The starting design was a 75-residue helical minibinder, modelled against a bacterial PIN domain-containing protein.

Target: MKSVLFDINVILDIFLKRDPHYVPAARLFSLIEEKKLQGYLSAQSFPTLFYILSKELKRDKAMRVLEKIRIVFRVATVDEKVIDLSLASTFKDFEDAVQYYSALHVQADCLITRNKADFRVDRLPVMTPEEFLAVFGAPM

Starting design: MSKKELEALDLLFYAKVLGYLFDSDDEEFEYYIDKNLKVAKKAIKQYKENGEISEELVEEAFSVADRVYEIFKEN

Here is the predicted structure of the unmutated complex.
């Protein structure tokens, strides 16, 4: 089964209904929820999601949303090796580096992000949600 | 599939995801989530059988999906 790691912004596009990105993000989420695609989020994404969601929702509701996300997504571990590789990298954004090396650590097949320029890398395919849907042939 | 038909299906998928993520005890939210799923099933069936989705069902899809989002945003 194909596996993907979501850049945190793909999840945020759903919650914040960011045009035009929220639609393809939701379609990919649905594929993962239906177990047609295996999804990962970096471990570091969970506290960040909680922080952001807590500004939009009551704390209790934000926790319940995170529980639902955790049922759908597997966690890509962030250990010393992931951190060391991220610190040694040339990424402009440290969090992006951690997401990338987390994806490599769990051997995800692809990293999904709407900002491909932020992930100029050569060890892992990087695709937008729309690009991935077109190649995967997402069923209706 | 026309652009409008695709947009309708995309919004139904979005509303389905919101219904999954947002565990609400709001009866109106639950009603529209259920209706959204039924409309999605009907739209997919029409497309598979007829090669198109009726304009009436497309309009219903936009309406239901928008209502799901509006209720989600209020909570």
């Amino acid at each position: 089964m194909k596996s993907v790691l979501f850049d945190i912004n793909v999840i945020l596009d759903i919650f914040l209904k960011r045009d035009p990105h929220y639609v393809p993000a939701a379609r990919l989420f649905s594929l993962i929820e239906e177990k047609k695609l295996q999804g990962y989020l970096s471990a570091q994404s969970f506290p960040t999601l909680f922080y952001i969601l807590s500004k939009e929702l009551k704390r209790d509701k934000a926790m319940r949303v995170l529980e639902k996300i955790r049922i759908v997504f597997r966690v890509a571990t962030v250990d010393e090796k992931v951190i060391d590789l991220s610190l040694a990298s040339t990424f402009k954004d440290f969090e992006d580096a951690v997401q990338y090396y987390s994806a490599l650590h769990v051997q995800a097949d692809c990293l999904i992000t709407r900002n491909k320029a932020d992930f100029r890398v050569d060890r892992l395919p990087v695709m937008t949600p729309e690009e991935f849907l077109a190649v995967f042939g997402a069923p209706m | 599939m026309s652009k409008k038909e695709l947009e309708a299906l995309d919004l139904l998928f979005y509303a389905k995801v919101l219904g999954y993520l947002f565990d609400s005890d709001d009866e109106e939210f639950e009603y529209y989530i259920d209706k959204n799923l039924k409309v999605a099933k009907k739209a997919i069936k029409q497309y598979k059988e007829n090669g198109e989705i009726s304009e009436e069902l497309v309009e219903e899809a936009f309406s239901v999906a928008d209502r799901v989002y509006e209720i989600f945003k209020e909570n």

The binder lay with its first helix across the target. Binder Y14, V17, Y20 and L21 covered a largely hydrophobic patch that included target I14, F15, A26, F29 and V72, while binder D10 and K16 made salt bridges at its edge. All structures and binding effects here are model predictions, and experiments might show something different. Each design was compared with its parent, the best design up to that point.

Design 1 combined Y14K and Y20H. Binder Y14 had hydrogen-bonded to the backbone of target I14 and rested against I14, K17, Y22 and A26, while Y20 had touched target F29, E33, K68 and V72. The binder was predicted to hold on far more loosely than the parent, and both mutations were dropped. It could not be placed reliably, probably because two large aromatic anchors had become more polar at once.

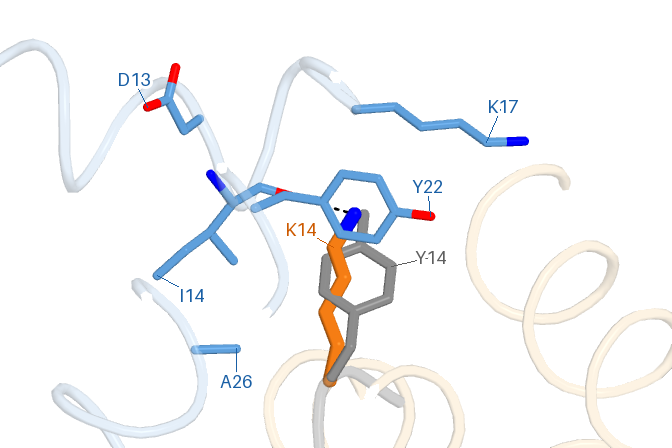
Y14K near target D13, I14, K17, Y22 and A26, with the old side chain gray, the new one orange and target residues blue. Only one of the repeated predictions is pictured each time, with dashes for its possible hydrogen bonds; a bond that most other predictions lack is treated as absent in the text.

Design 2 carried F22M and K35Y. Binder F22, in the loop after the first helix, had leaned on target K61, and K35 had no lasting contact. The bottom line was essentially unchanged predicted binding, so the parent stayed. M22 reached target K61 and V65, while Y35 remained off the interface. A flexible hydrophobic side chain seemed an adequate substitute for the ring.

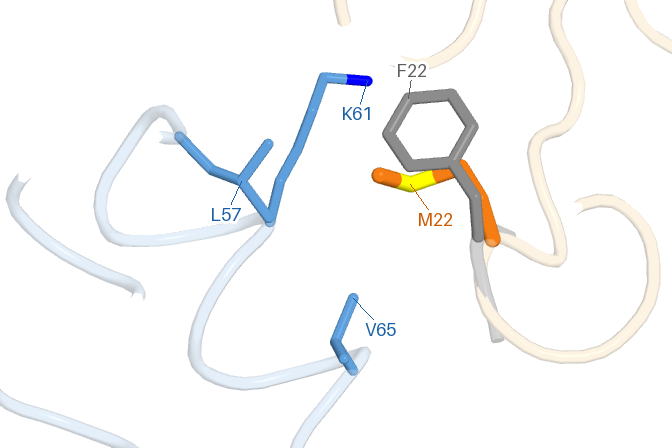
F22M with target L57, K61 and V65.

Design 3 paired L11Q with V17K. Binder L11 had only grazed target Y22, whereas V17 had nestled among target I14, A26 and F29. The modelled interaction suffered badly, and the pair was discarded. No dependable binding mode emerged. The likelier cause was K17 on the binder, which would bury a charge in a hydrophobic site.

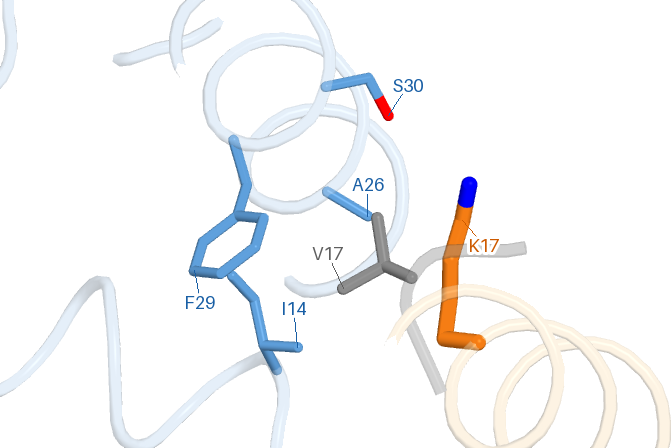
V17K with target I14, A26, F29 and S30.

Design 4 introduced K16N and V17Y. Binder K16 had hydrogen-bonded to target S30 and formed salt bridges with E33 and E34, next to where V17 met target I14, A26 and F29. Affinity was estimated to be far lower than the parent's, and neither was kept. The complex was too uncertain to interpret, but asparagine cannot form salt bridges, and tyrosine was probably too bulky for the valine's place.

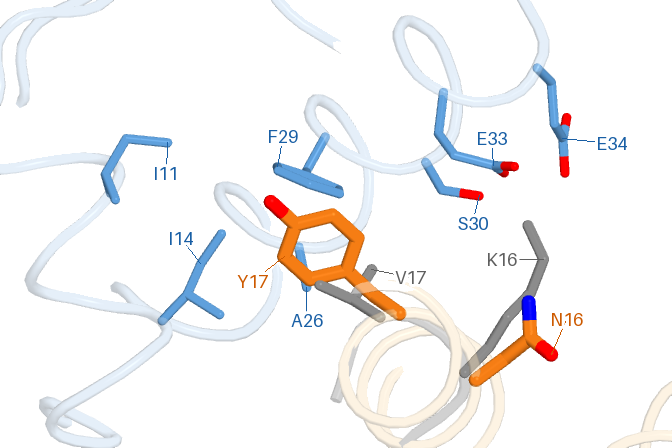
V17Y and K16N, laid onto the parent's pose, with target I11, I14, A26, F29, S30, E33 and E34.

Design 5 made D10P and F22I. Binder D10 had touched target V23 and paired with R27, and F22 had lain against target K61. Predicted engagement faded sharply, leaving the parent in place. The model found no convincing arrangement. Proline would both remove the salt bridge and disturb the main binding helix, making it the more plausible cause.

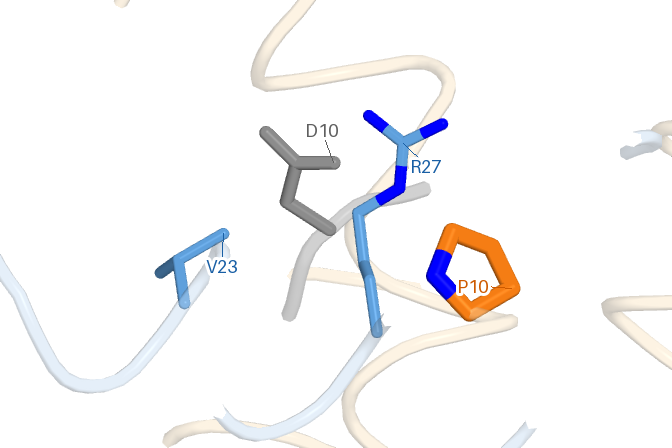
D10P, laid onto the parent's pose, with target V23 and R27.

Design 6 tested L11F and Y69A. Binder L11 had brushed target Y22, and Y69, in the third helix, had rested on target K17. The binder was predicted to hold on more loosely, and the mutations were set aside. Its position was again uncertain. Alanine may have removed support for both the interface and the fold, or phenylalanine may have crowded the edge.

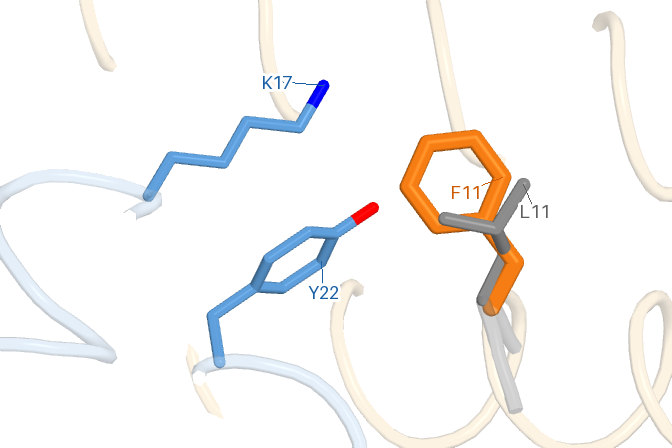
L11F with target K17 and Y22.

Design 7 brought in L9W and Y14E. Binder L9 had touched M140 at the end of the target, and Y14 had filled the site around target I14, K17, Y22 and A26. The result was much poorer predicted binding, and both were dropped. No trustworthy pose was obtained. Glutamate probably could not replace the tyrosine's broad ring surface, though the added bulk of W9 may also have mattered.

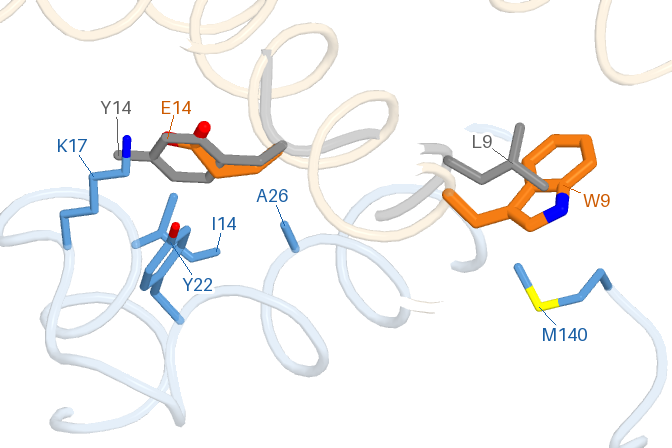
Y14E and L9W with target I14, K17, Y22, A26 and M140.

Design 8 combined F13T and N75R. Binder F13 had lain against target R27 and M140, and the terminal N75 had made a backbone hydrogen bond to target K61. The modelled interaction benefited greatly, and this design became the parent. T13 kept the R27 contact, while R75 sat near the like charge of K61. Elsewhere, binder Y20 gained a hydrogen bond to the backbone of target K68, L21 reached target I69, and M1 met target M140. The smaller residue at 13 may have let the helix settle better, but neither mutation was tested alone.

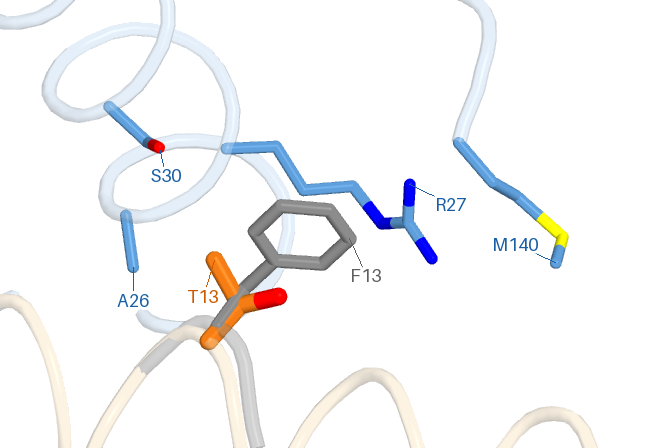
F13T with target A26, R27, S30 and M140.

Design 9 carried F22E and Y69F. In the new parent, binder F22 had nestled against target F15, L57 and V65, and Y69 had still touched target K17. Estimated affinity fell far below the parent's, so neither was retained. F69 preserved its contact, and E22 formed a salt bridge with target K61, but binder V17 and L21 lost some packing. An exposed charge pair was apparently poor compensation for hydrophobic contact.

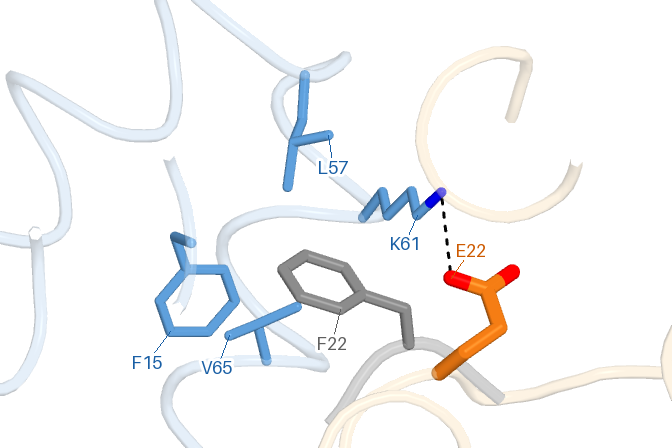
F22E with target F15, L57, K61 and V65.

Design 10 paired L11I with K16R. Binder L11 had skimmed target Y22, and K16 had bonded to target S30 and E34. Predicted engagement remained about steady, and the parent stood. I11 made fuller contact with Y22, while R16 kept the S30 hydrogen bond and moved its salt bridge to target E33. Either long, positive side chain seemed to suit this acidic edge.

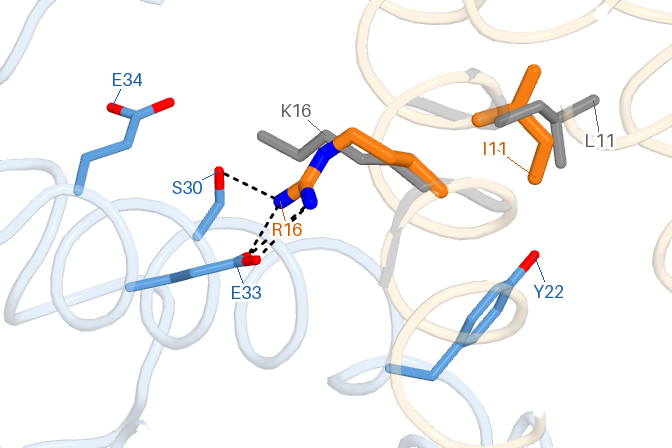
K16R and L11I with target Y22, S30, E33 and E34.

Design 11 introduced Y20F and F22W. Binder Y20 had touched target F29, K68 and V72 and hydrogen-bonded to the K68 backbone, and F22 had contacted target F15, L57 and V65. The binder was predicted to hold on more tightly, and both mutations were carried forward. F20 gave up the hydrogen bond but added contacts with target E33 and I71, while W22 spanned target F15, L57 and K61. Broader nonpolar packing, from either ring or both, likely outweighed the lost bond.

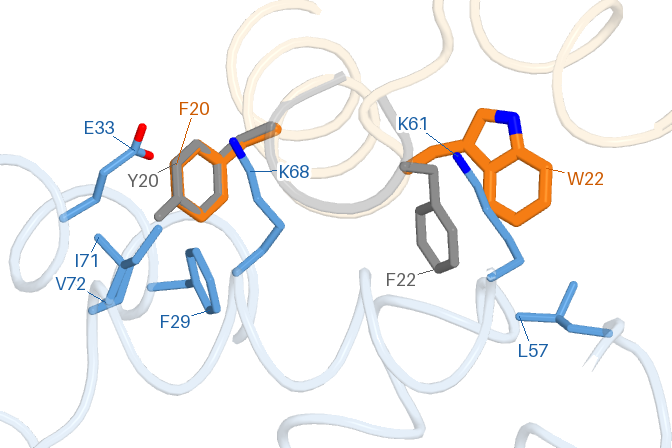
Y20F and F22W with target F29, E33, L57, K61, K68, I71 and V72.

Design 12 made T13G and W22F. Binder T13 had touched target R27, and W22 had rested on target F15, L57 and K61. The bottom line was poorer predicted binding, so the parent was retained. Neither new residue held a consistent contact, and binder K16 and V17 lost their hold on target S30. Glycine may have loosened the helix, and the smaller ring may have reached less well.

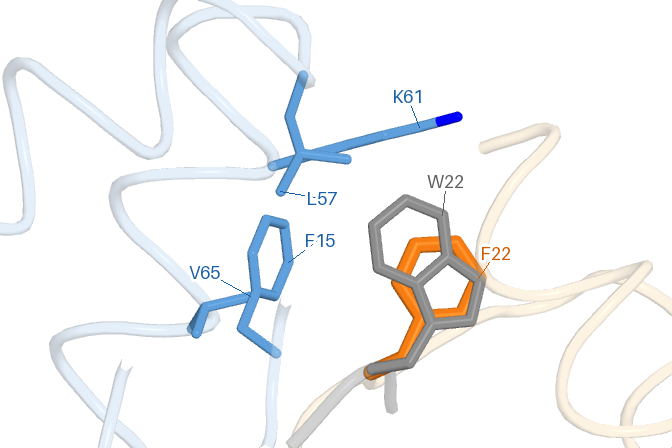
W22F with target F15, L57, K61 and V65.

Design 13 tested L11D and I44K. Binder L11 had only grazed target Y22, and I44, in the second helix, had no regular target contact. The modelled interaction benefited, and this design became the parent. D11 made no lasting contact and K44 merely brushed target M140, so the contacts did not explain the gain.

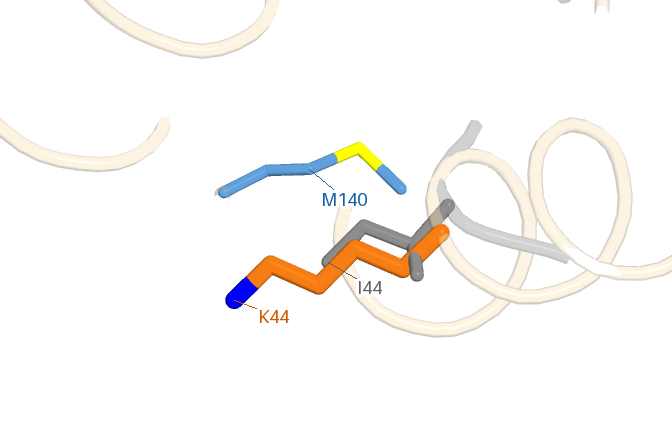
I44K with target M140.

Design 14 combined D10E and Y14E. Binder D10 had touched target V23, and Y14 had kept its hydrogen bond to target I14 and its packing against I14, K17, Y22 and A26. Affinity was estimated to be far lower than the parent's, and both were discarded. The binder could not be placed with confidence. As in design 7, losing the ring at 14 was the likelier cause.

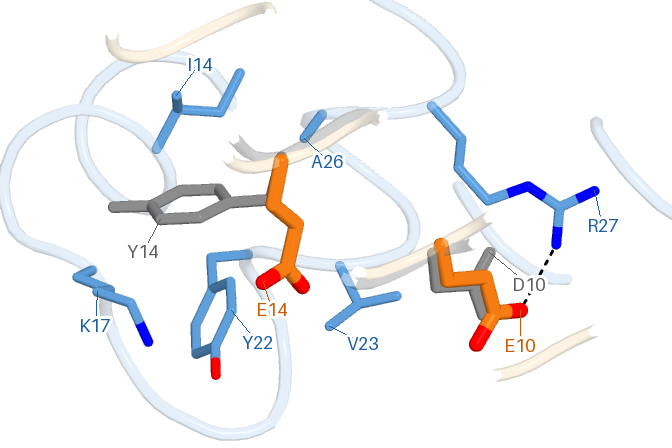
Y14E and D10E with target I14, K17, Y22, V23, A26 and R27.

Design 15 carried F20K and L21P. Binder F20 had covered target F29, K68, I71 and V72, and L21 had touched target F29 and I69. Predicted engagement faded steeply, and neither was kept. The binder shifted, leaving K20 without a stable contact and P21 just skimming target K68. The pair stripped hydrophobic cover from F29, and proline probably distorted the end of the helix too.

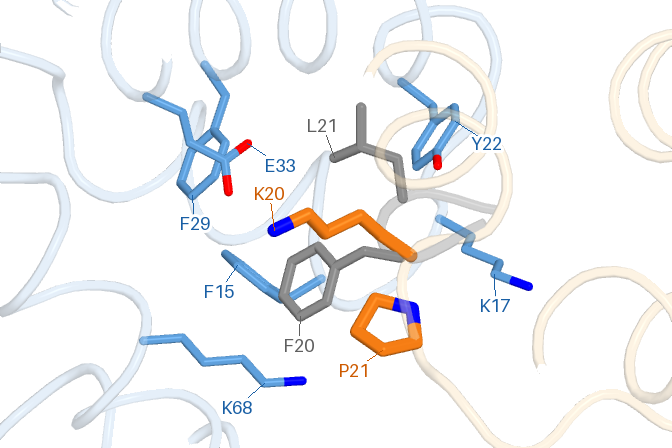
F20K and L21P, with the old binder laid onto the new pose, near target F15, K17, Y22, F29, E33 and K68.

Design 16 paired Y14W with Y47D. Binder Y14 had occupied its site among target I14, K17, Y22 and A26, while Y47, in the second helix, had no persistent contact. The binder was predicted to hold on more loosely, and the parent stayed. W14 reproduced the tyrosine's contacts, including the hydrogen bond, and D47 stayed clear of the target. Binder V17 lost target S30 and F20 lost target I71, so the larger ring may have nudged the helix, though D47 could instead have unsettled the fold.

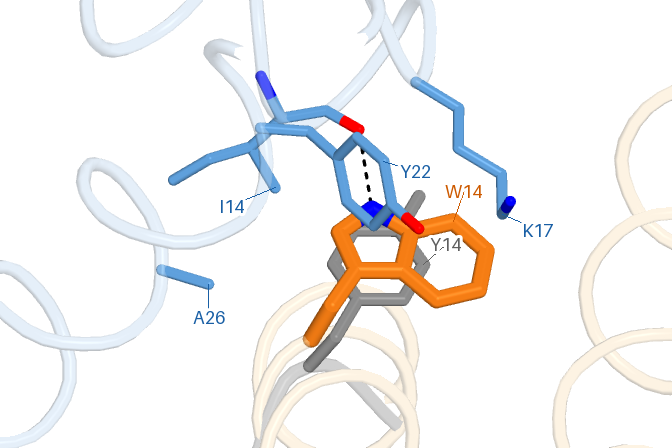
Y14W with target I14, K17, Y22 and A26.

Design 17 introduced D10Q and K16T. Binder D10 had touched target V23, and K16 had bonded to target S30 and E34. The result was much poorer predicted binding, and both were dropped. Q10 still met V23, but T16 made no lasting contact, and binder T13 lost target R27. Threonine was probably too short, and lacked the charge, to serve the acidic edge.

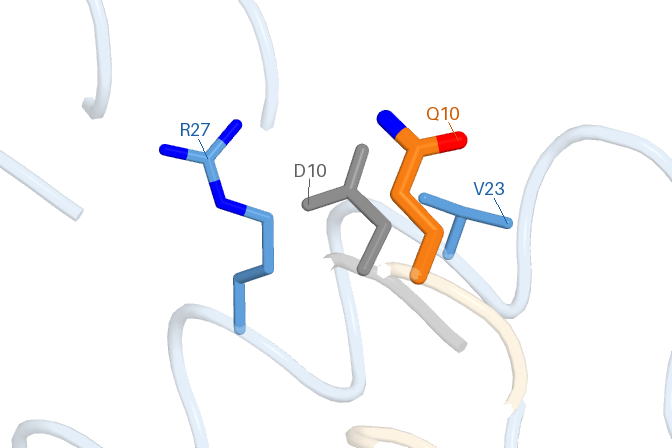
D10Q with target V23 and R27.

Design 18 made F20H and R75Y. Binder F20 had lain over target F29, K68, I71 and V72, and R75 had by then formed a salt bridge with target E56. The modelled interaction suffered badly, and the parent was kept. H20 hydrogen-bonded to target E33 but left the hydrophobic patch, while Y75 leaned on target K61. The new contacts apparently could not make up for the lost packing and salt bridge.

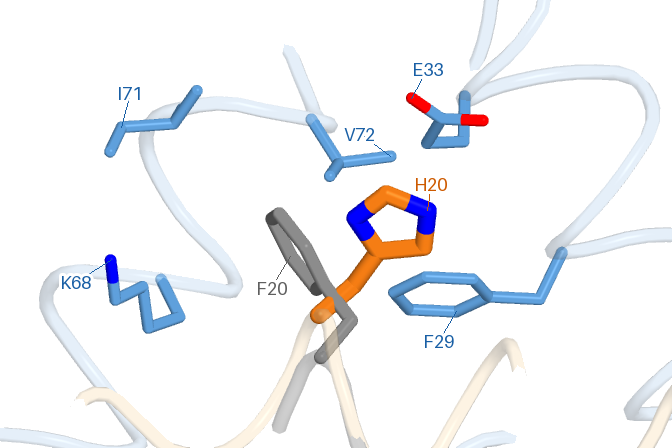
F20H with target F29, E33, K68, I71 and V72.

The best design overall was design 13, which carried L11D, F13T, Y20F, F22W, I44K and N75R. Its interface was modelled with confidence, and it was predicted to bind far better than the starting design.

Final sequence: MSKKELEALDDLTYAKVLGFLWDSDDEEFEYYIDKNLKVAKKAKKQYKENGEISEELVEEAFSVADRVYEIFKER

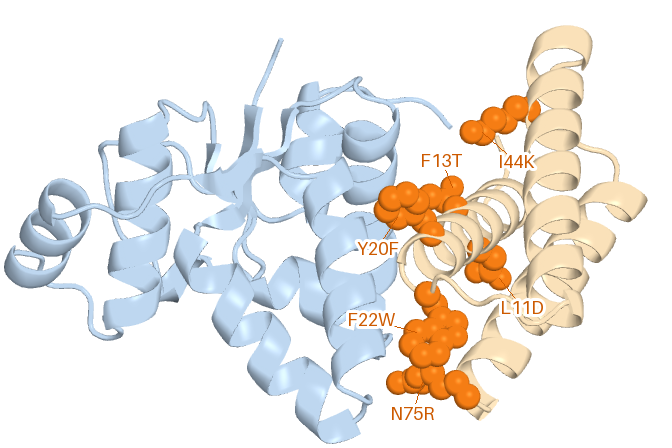
The final complex, with the target pale blue, the binder pale orange and side chains that differ from the start as orange spheres.

The predictions favored a binder whose first helix presented a well-fitted hydrophobic face, although mutations always came in pairs and single-position preferences were therefore inferred. That face needed tyrosine at 14, packing around target I14 and bonding to its backbone, and a compact hydrophobic residue such as valine at 17, against target A26 and F29. Phenylalanine at 20 and leucine at 21 covered target F29, I69, I71 and V72. Loop position 22 suited a large nonpolar side chain, with tryptophan against target L57 and K61 in the best design.

Around this core, the predictions favored lysine or arginine at binder position 16, facing target S30, E33 and E34. The best design also had threonine at 13 beside target R27, aspartate at 10 by target V23, an aromatic residue at 69 against target K17, and arginine at 75 near target E56. The changes to avoid were charged or small polar residues at binder positions 14, 17, 20 and 22, extra bulk at 17, a short neutral residue at 16, and proline or glycine in the binding helix. Designs that traded hydrophobic packing for a new salt bridge or hydrogen bond were predicted to bind much more weakly.